# A nanobody on the hydrophobic loops of a mosquito MD-2-related protein

The surface that this nanobody covered was made mostly of two leucine-rich loops and the start of a neighbouring strand. It belonged to an MD-2-related lipid-recognition domain-containing protein from mosquitoes (Culicidae). All structures and binding outcomes described here were computed, not measured.

Target sequence: MYKFLLIAALVPAILAQTPVRQCPNGAGLPESVDINGCTTSPCPIQNGAPIQAVARGITSPVATNGMTSYIVIRLAGLQIPFPMPDGLEDACAVGTAPGTCPVSAGQTFDYTLDHEGQALALTGVTVQVEVGLRADDNSVIGCLLFDAQIVG

Starting nanobody: QVQLVESGGGLVQAGGSLRLSCAASERISSDYIMGWFRQAPGKEREFVAAISWSRGNTDYADSVKGRFTISRDNNKNTISLQMNSLKPEDTAVYYCAAIRFGYVSSADDSGIHWGQGTQVTVSS

Folding the sequences together gives this model.
């Protein structure tokens, strides 16, 4: 009985629902996430290839004039620094609809991270990837965590 | 440039045990992750186990969880892989790796340093 329900719940994932979970910081999850069309975990990511992460239905708990995006990568529980490429850190300028910022408390919006790709030294491993948005007060507005396998 | 030398490979019967060792030529800095990978003929190199050099946190491929244990000795610049309950599908060349923060800043720049590998053969 329970296995049938779990299988049925997984079928709608072909509607671009990437398996994600809440970040350790406890920030709210987007209503839906599509990372390169992945429906599996770990999500296979070709090393050096473009990556698109689309997060829909982010609800900000705070008002803020600005938003800064960030990425955290972990392997073996160890945080590996991953600087955002220039031009992607300002989520008000890139990745949100014009006029999204300033953000009101309780406002819902979508965010797209489009990364041209960068070759990583972690090929052949599964890493844990955290993607989040910070308000000006450094609180995290929304965050998602997923497993990626860097191939290639 | 750190150089890695593996030892301890060999032929073992299914259900048996082996312990691999990897020695680094220089002091490993605290921002490294050390690990083991393996490659069977005709297959891609796959992750086996990793350990953070500074903190000792570990991670394992699902296929080896509960059977393999990675450990480190910071003073000797070594990592080890205790392999128990070996199966024929564990047969592969095993590579030690030192993994650091990384972007690749050029096409031939890499944050992974590999050893030359040691053969493990598990007979049925």

Residues are numbered sequentially along each chain, not by an antibody scheme. On the target's first loop, binder I33 (CDR1) lay against target L75 and L78, binder S52 and D59 (CDR2) met target L78 and A76 respectively, and binder F101 (CDR3) rested on target I80. On the second loop, CDR3 residue I99 met target L122, binder V104 met target A119, and binder I112 covered target A121 and L122. Framework residues F37 and F47 sat against target V125 in the strand.

Each step was built on the best design up to that point, called the reference, and compared with it.

## Contacts on each target loop

The D59->N variant was built from the starting design and was predicted to be the weaker binder. In CDR2, D59 had rested against target A76; with asparagine, the nanobody could not be placed reliably on the target. The two side chains are nearly the same size, so the loss of the negative charge or the change in hydrogen bonding may have been responsible. D59 stayed.

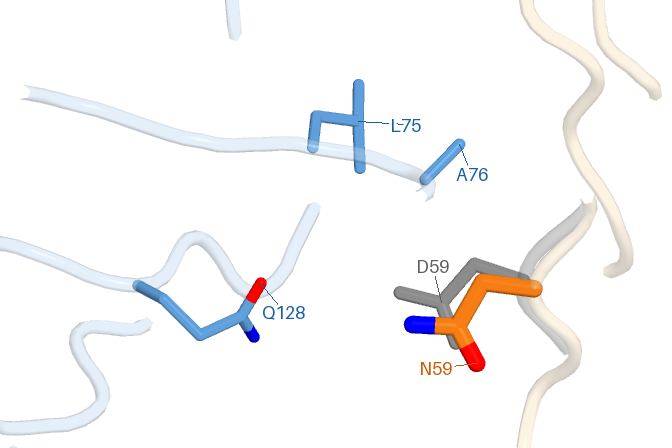
D59->N laid onto the earlier pose, with the old side chain in gray, the new one in orange, and target L75, A76 and Q128 in blue. Only one of the repeated predictions is pictured each time, with dashes for its possible hydrogen bonds; the text follows the consensus of the predictions, so the two can differ.

In the G102->L variant, the binder's modelled hold on the target was stronger. This CDR3 glycine had made no lasting contact, and leucine only grazed target A121. Elsewhere, however, binder F37 gained contact with target L122, and binder Y103 with target L120. Leucine allows fewer backbone conformations than glycine, so it may have helped by shaping the loop. This variant became the reference.

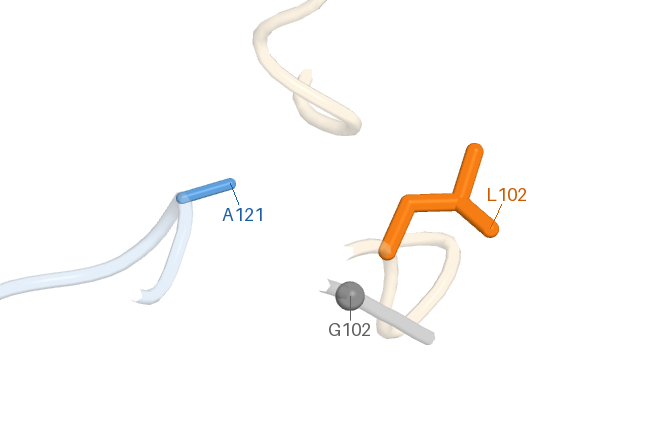
G102->L beside target A121.

## CDR2 and CDR1 near the first loop

When S52->V was set against the reference, the predicted advantage went to the reference by a wide margin. The CDR2 serine had lightly brushed target A76 and L78, and the valine variant had no dependable binding position. Although a hydrophobic group can suit a leucine neighbour, branched valine may have been too bulky here, or the site may have needed a polar group. Serine was kept.

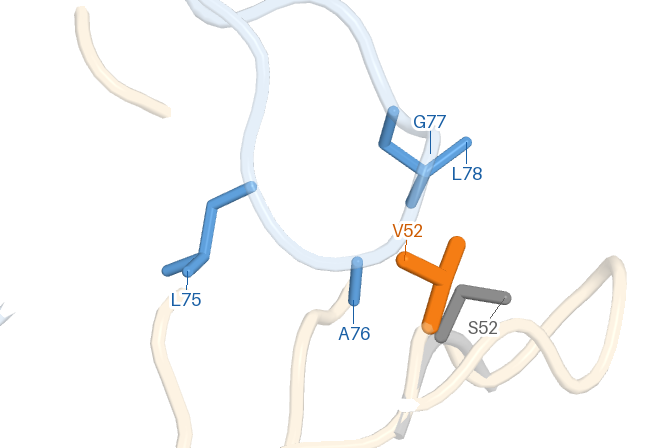
S52->V laid onto the earlier pose, with target L75, A76, G77 and L78.

For R55->V, binding was expected to fall. This CDR2 arginine had no persistent contact with the target, yet replacing it left the nanobody's placement uncertain. The contacts did not explain the loss, and the mutation was dropped.

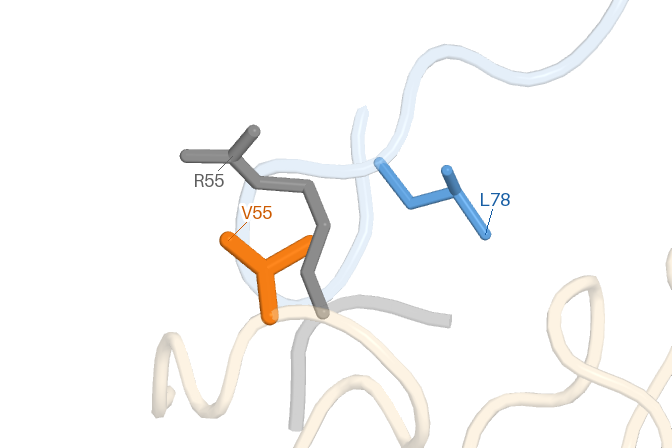
R55->V shown with target L78.

The I33->H variant, made from the same reference, was computed to be the weaker binder. Histidine kept this CDR1 position's contacts with target L75 and L78, reached target I80, and formed a hydrogen bond to the backbone of L75. Meanwhile, binder Y103 lost target L120. That loss, or the cost of burying a polar ring among hydrophobic side chains, may have outweighed the additions. I33 was retained.

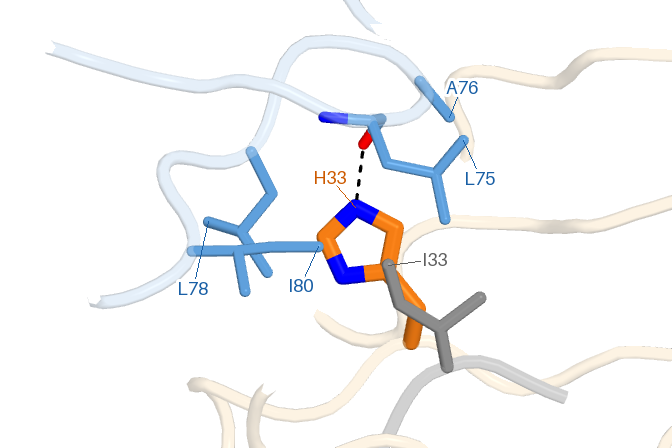
I33->H among target L75, A76, L78 and I80.

## CDR3 across both loops

With V104->I/S105->T/I112->L, all in CDR3, the predicted hold on the target was stronger, and the pose shifted. Binder V104 had touched target A121 and shared a backbone-to-backbone hydrogen bond with target A119. Isoleucine bonded to the backbone of A121 instead and packed against target I80 and L120, bridging the two loops. Binder S105 had lacked a regular partner, whereas threonine met target Q118 and L120 and made a backbone hydrogen bond to Q118. Binder L112 kept target L122 but gave up A121.

Nearby, binder L102 gained target P81, while binder Y103 left target P83, Q118 and L120. The extra carbon at binder positions 104 and 105 plausibly improved the hydrophobic fit, but no single mutation could be credited. All three were carried into the new reference.

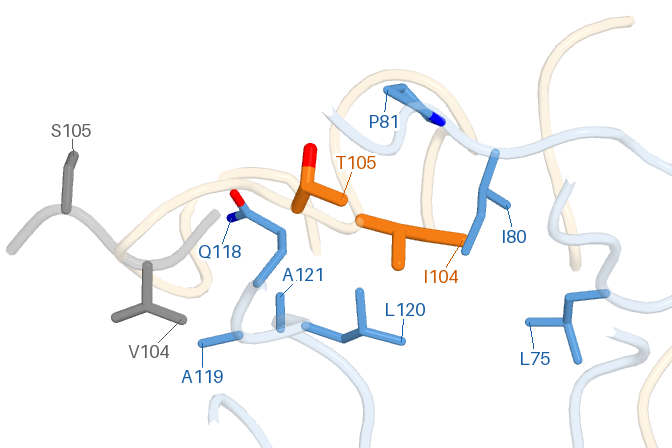
V104->I/S105->T, with the old binder laid onto the new pose, near target I80, Q118, A119, L120 and A121.

Between F101->Y/L102->G/T105->S and the reference, the prediction strongly favored the reference, which was kept. Binder F101 had lain across target L78, Q79 and I80, binder L102 against target P81, and binder T105 against target Q118 and L120. The variant yielded no trustworthy complex. It added a hydroxyl near hydrophobic residues, loosened the backbone and removed a methyl group, and any of these could have contributed.

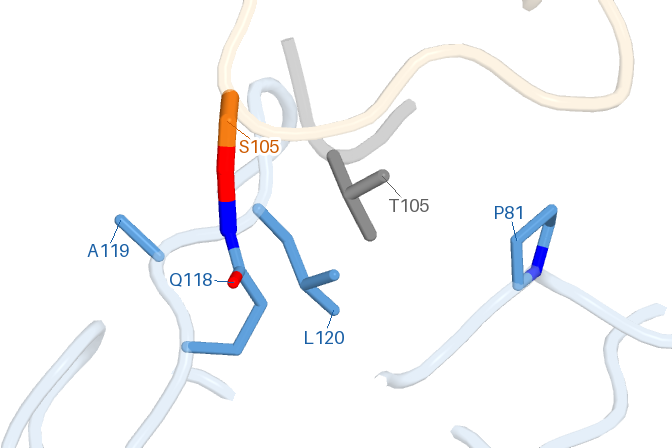
T105->S with target P81, Q118, A119 and L120.

For I99->R, predicted binding fell sharply. This CDR3 isoleucine had pressed against target L122, and with arginine no convincing pose emerged. Binder L112 also met that leucine, so the mutation probably put a long, charged side chain into a hydrophobic cluster. It was not carried forward.

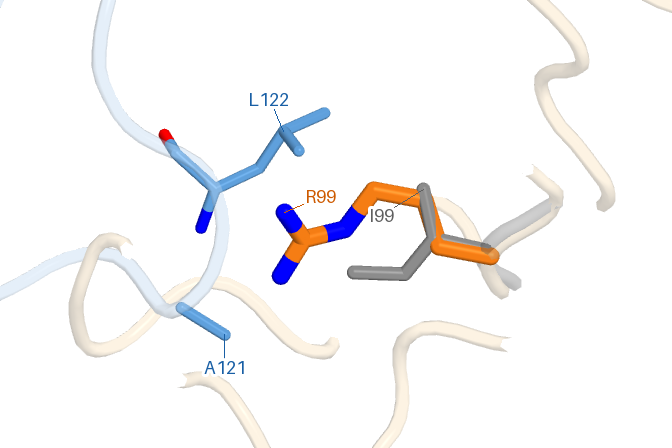
I99->R laid onto the earlier pose, beside target A121 and L122.

The D59->H/F101->W/T105->V variant was predicted to be a much weaker binder than the reference. Binder H59 traded aspartate's hydrogen bond to the backbone of target A76 for one to the backbone of target T126, and touched target L75 and A76. Binder W101 kept target L78 and I80 but not Q79. Binder V105 retained the backbone hydrogen bond to target Q118 and lay against target I80, F82, P83 and L120.

Elsewhere, binder L102 lost target P81 and binder I104 lost target L120. This mix of gains and losses did not explain so large a drop or single out a mutation. The reference stood.

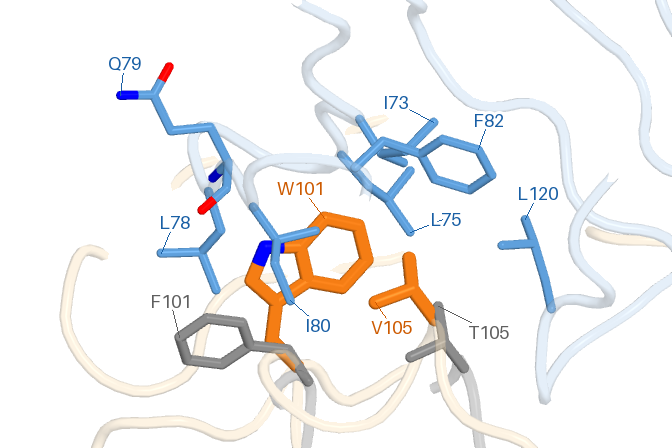
T105->V/F101->W among target L78, Q79, I80, F82 and L120.

## Around target A76 and the CDR3 backbone

In the I33->M variant, the computed hold on the target was far weaker. Isoleucine had fitted against target L75 and L78, but with methionine the nanobody found no well-defined position. Methionine is also hydrophobic, so this result and the earlier histidine together suggested that isoleucine's compact, branched shape mattered. I33 stayed.

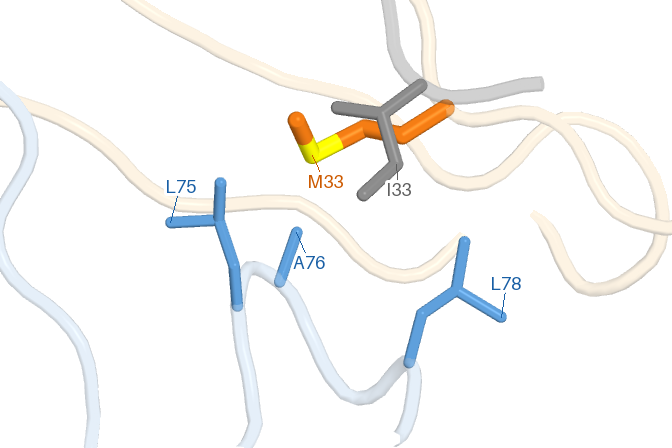
I33->M beside target L75, A76 and L78.

Comparing D59->H alone with the reference gave a large predicted advantage to the reference. Aspartate had been hydrogen-bonded to the backbone of target A76, and the variant could not be positioned with confidence. Both asparagine and histidine had now fared worse, which suggested a role for the carboxylate, a good acceptor for a backbone NH. D59 was again kept.

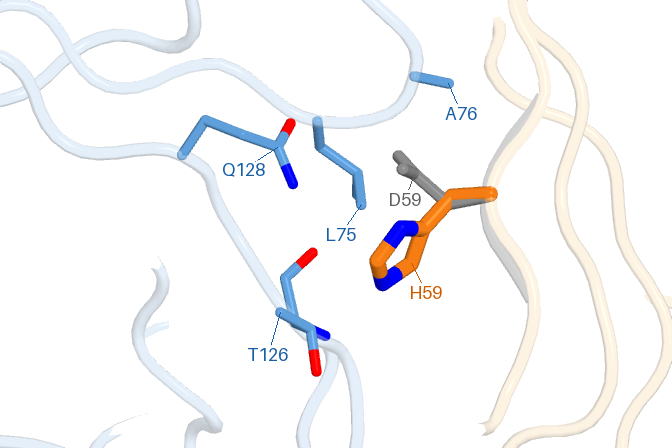
D59->H laid onto the earlier pose, with target L75, A76, T126 and Q128.

For S52->D/L102->G/I104->V, binding was expected to hold about level, although the pose was different. Binder S52 had touched target L78, whereas aspartate had no consistent partner. Binder position 102 exchanged its contact with target P81 for a backbone-to-backbone hydrogen bond with target A121. Binder V104 lost target I80, moved its backbone bond from target A121 to A119, and lay along target A119, L120 and A121. Backbone pairing may have made up for lost side-chain packing. With no clear gain, the reference was unchanged.

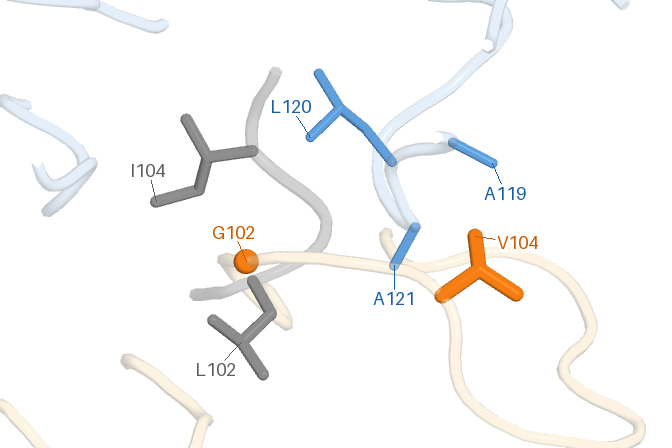
I104->V/L102->G, with the old binder laid onto the new pose, along target A119, L120 and A121.

Built from that unchanged reference, N57->I/L102->G/I104->V was modelled as much the weaker binder. In CDR2, N57 had lain against target A76 and G77, while binder L102 had met target P81 and binder I104 had engaged target I80, L120 and A121. No reliable arrangement replaced these contacts. The same two CDR3 mutations had been tolerated alongside S52->D, which cast suspicion on N57->I without isolating it. None was adopted.

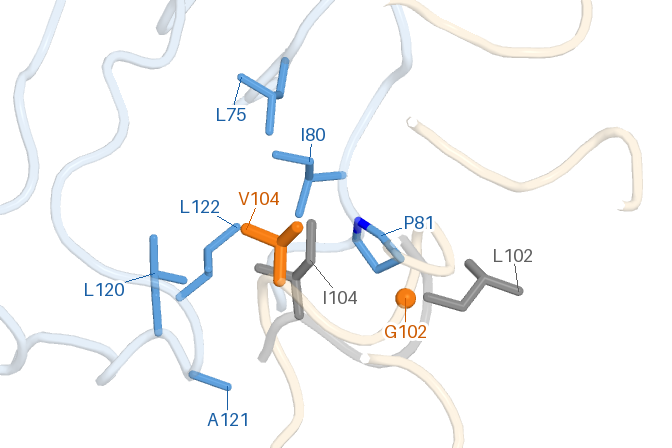
I104->V/L102->G with target I80, P81, L120, A121 and L122.

With N57->W, the binder's predicted grip was far weaker. Asparagine had fitted against target A76 and G77, and the tryptophan variant had no clear docking position. Alanine and glycine leave the target's backbone close to the binder, so a small polar side chain may have suited this spot better than a bulky hydrophobic one. N57 remained.

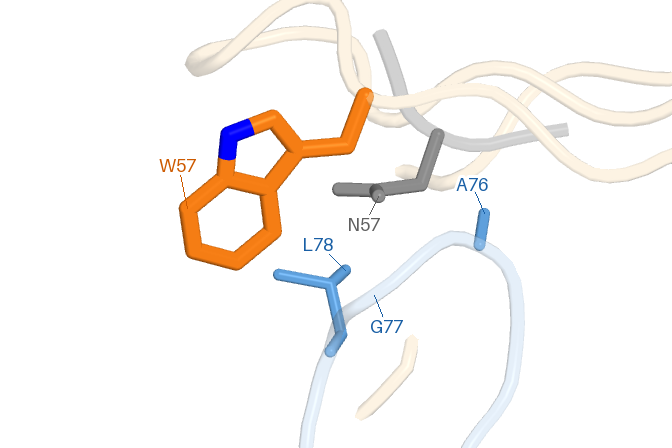
N57->W next to target A76, G77 and L78.

## CDR3 at target L78 and I80

When F101->I was set against the reference, the predicted advantage went to the variant by a wide margin. Phenylalanine had spanned target L78, Q79 and I80; isoleucine kept only the hydrophobic L78 and I80. Binder L102 also lost target P81, and binder I104 lost target L120, so the contacts alone did not account for the gain. A smaller, branched side chain may have nested against the target's aliphatic residues better than a flat ring. The mutation was kept.

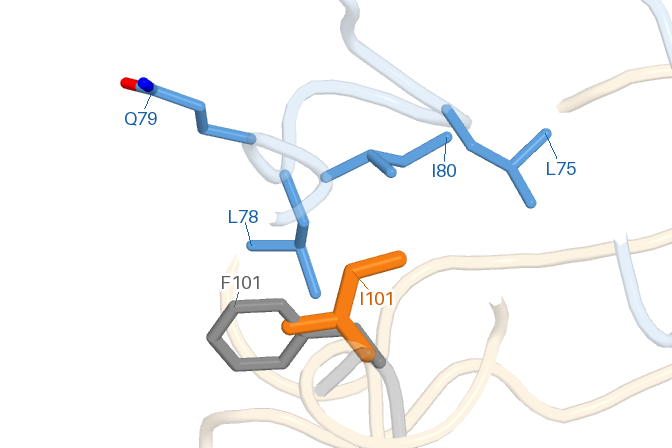
F101->I with target L75, L78, Q79 and I80.

## The whole interface

The best design overall carried F101->I/G102->L/V104->I/S105->T/I112->L, all in CDR3. It was predicted to bind far better than the starting nanobody, and its interface was modelled with confidence.

Final nanobody: QVQLVESGGGLVQAGGSLRLSCAASERISSDYIMGWFRQAPGKEREFVAAISWSRGNTDYADSVKGRFTISRDNNKNTISLQMNSLKPEDTAVYYCAAIRILYITSADDSGLHWGQGTQVTVSS

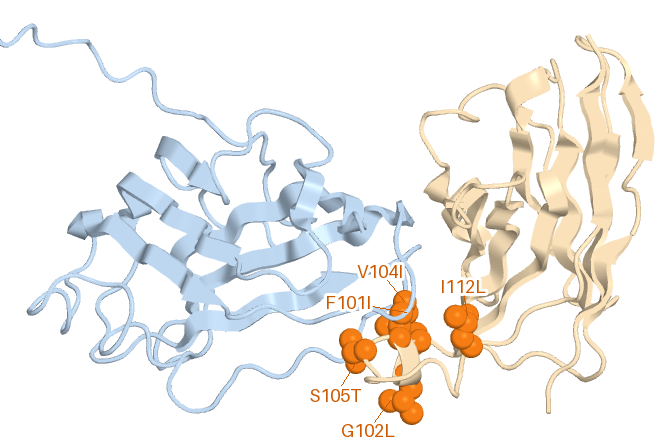
The final complex, with the target in pale blue, the binder in pale orange, and side chains that differ from the start as orange spheres.

On the target's first loop, the predictions favored compact aliphatic side chains: binder I33 against target L75, A76 and L78, and binder I101 against target L78 and I80. Beside them, they favored keeping CDR2's small polar S52 and N57 and its acidic D59.

On the second loop and the strand, the favored design gathered hydrophobic binder residues F37, I99 and L112 around target L122 and set binder F47 on target V125, although neither phenylalanine was ever varied. Binder T105 linked the loops, touching target I80 and making a backbone hydrogen bond to target Q118. It was favored only as part of a group with binder I104 and L112, while binder L102 seemed to help indirectly.

In the binder, the predictions argued against arginine at 99, histidine or methionine at 33, valine at 52 or 55, bulky hydrophobic residues at 57, and loss of the carboxylate at 59. They favored side chains whose shape and chemistry matched their patch of the target, even where alternatives touched more of it.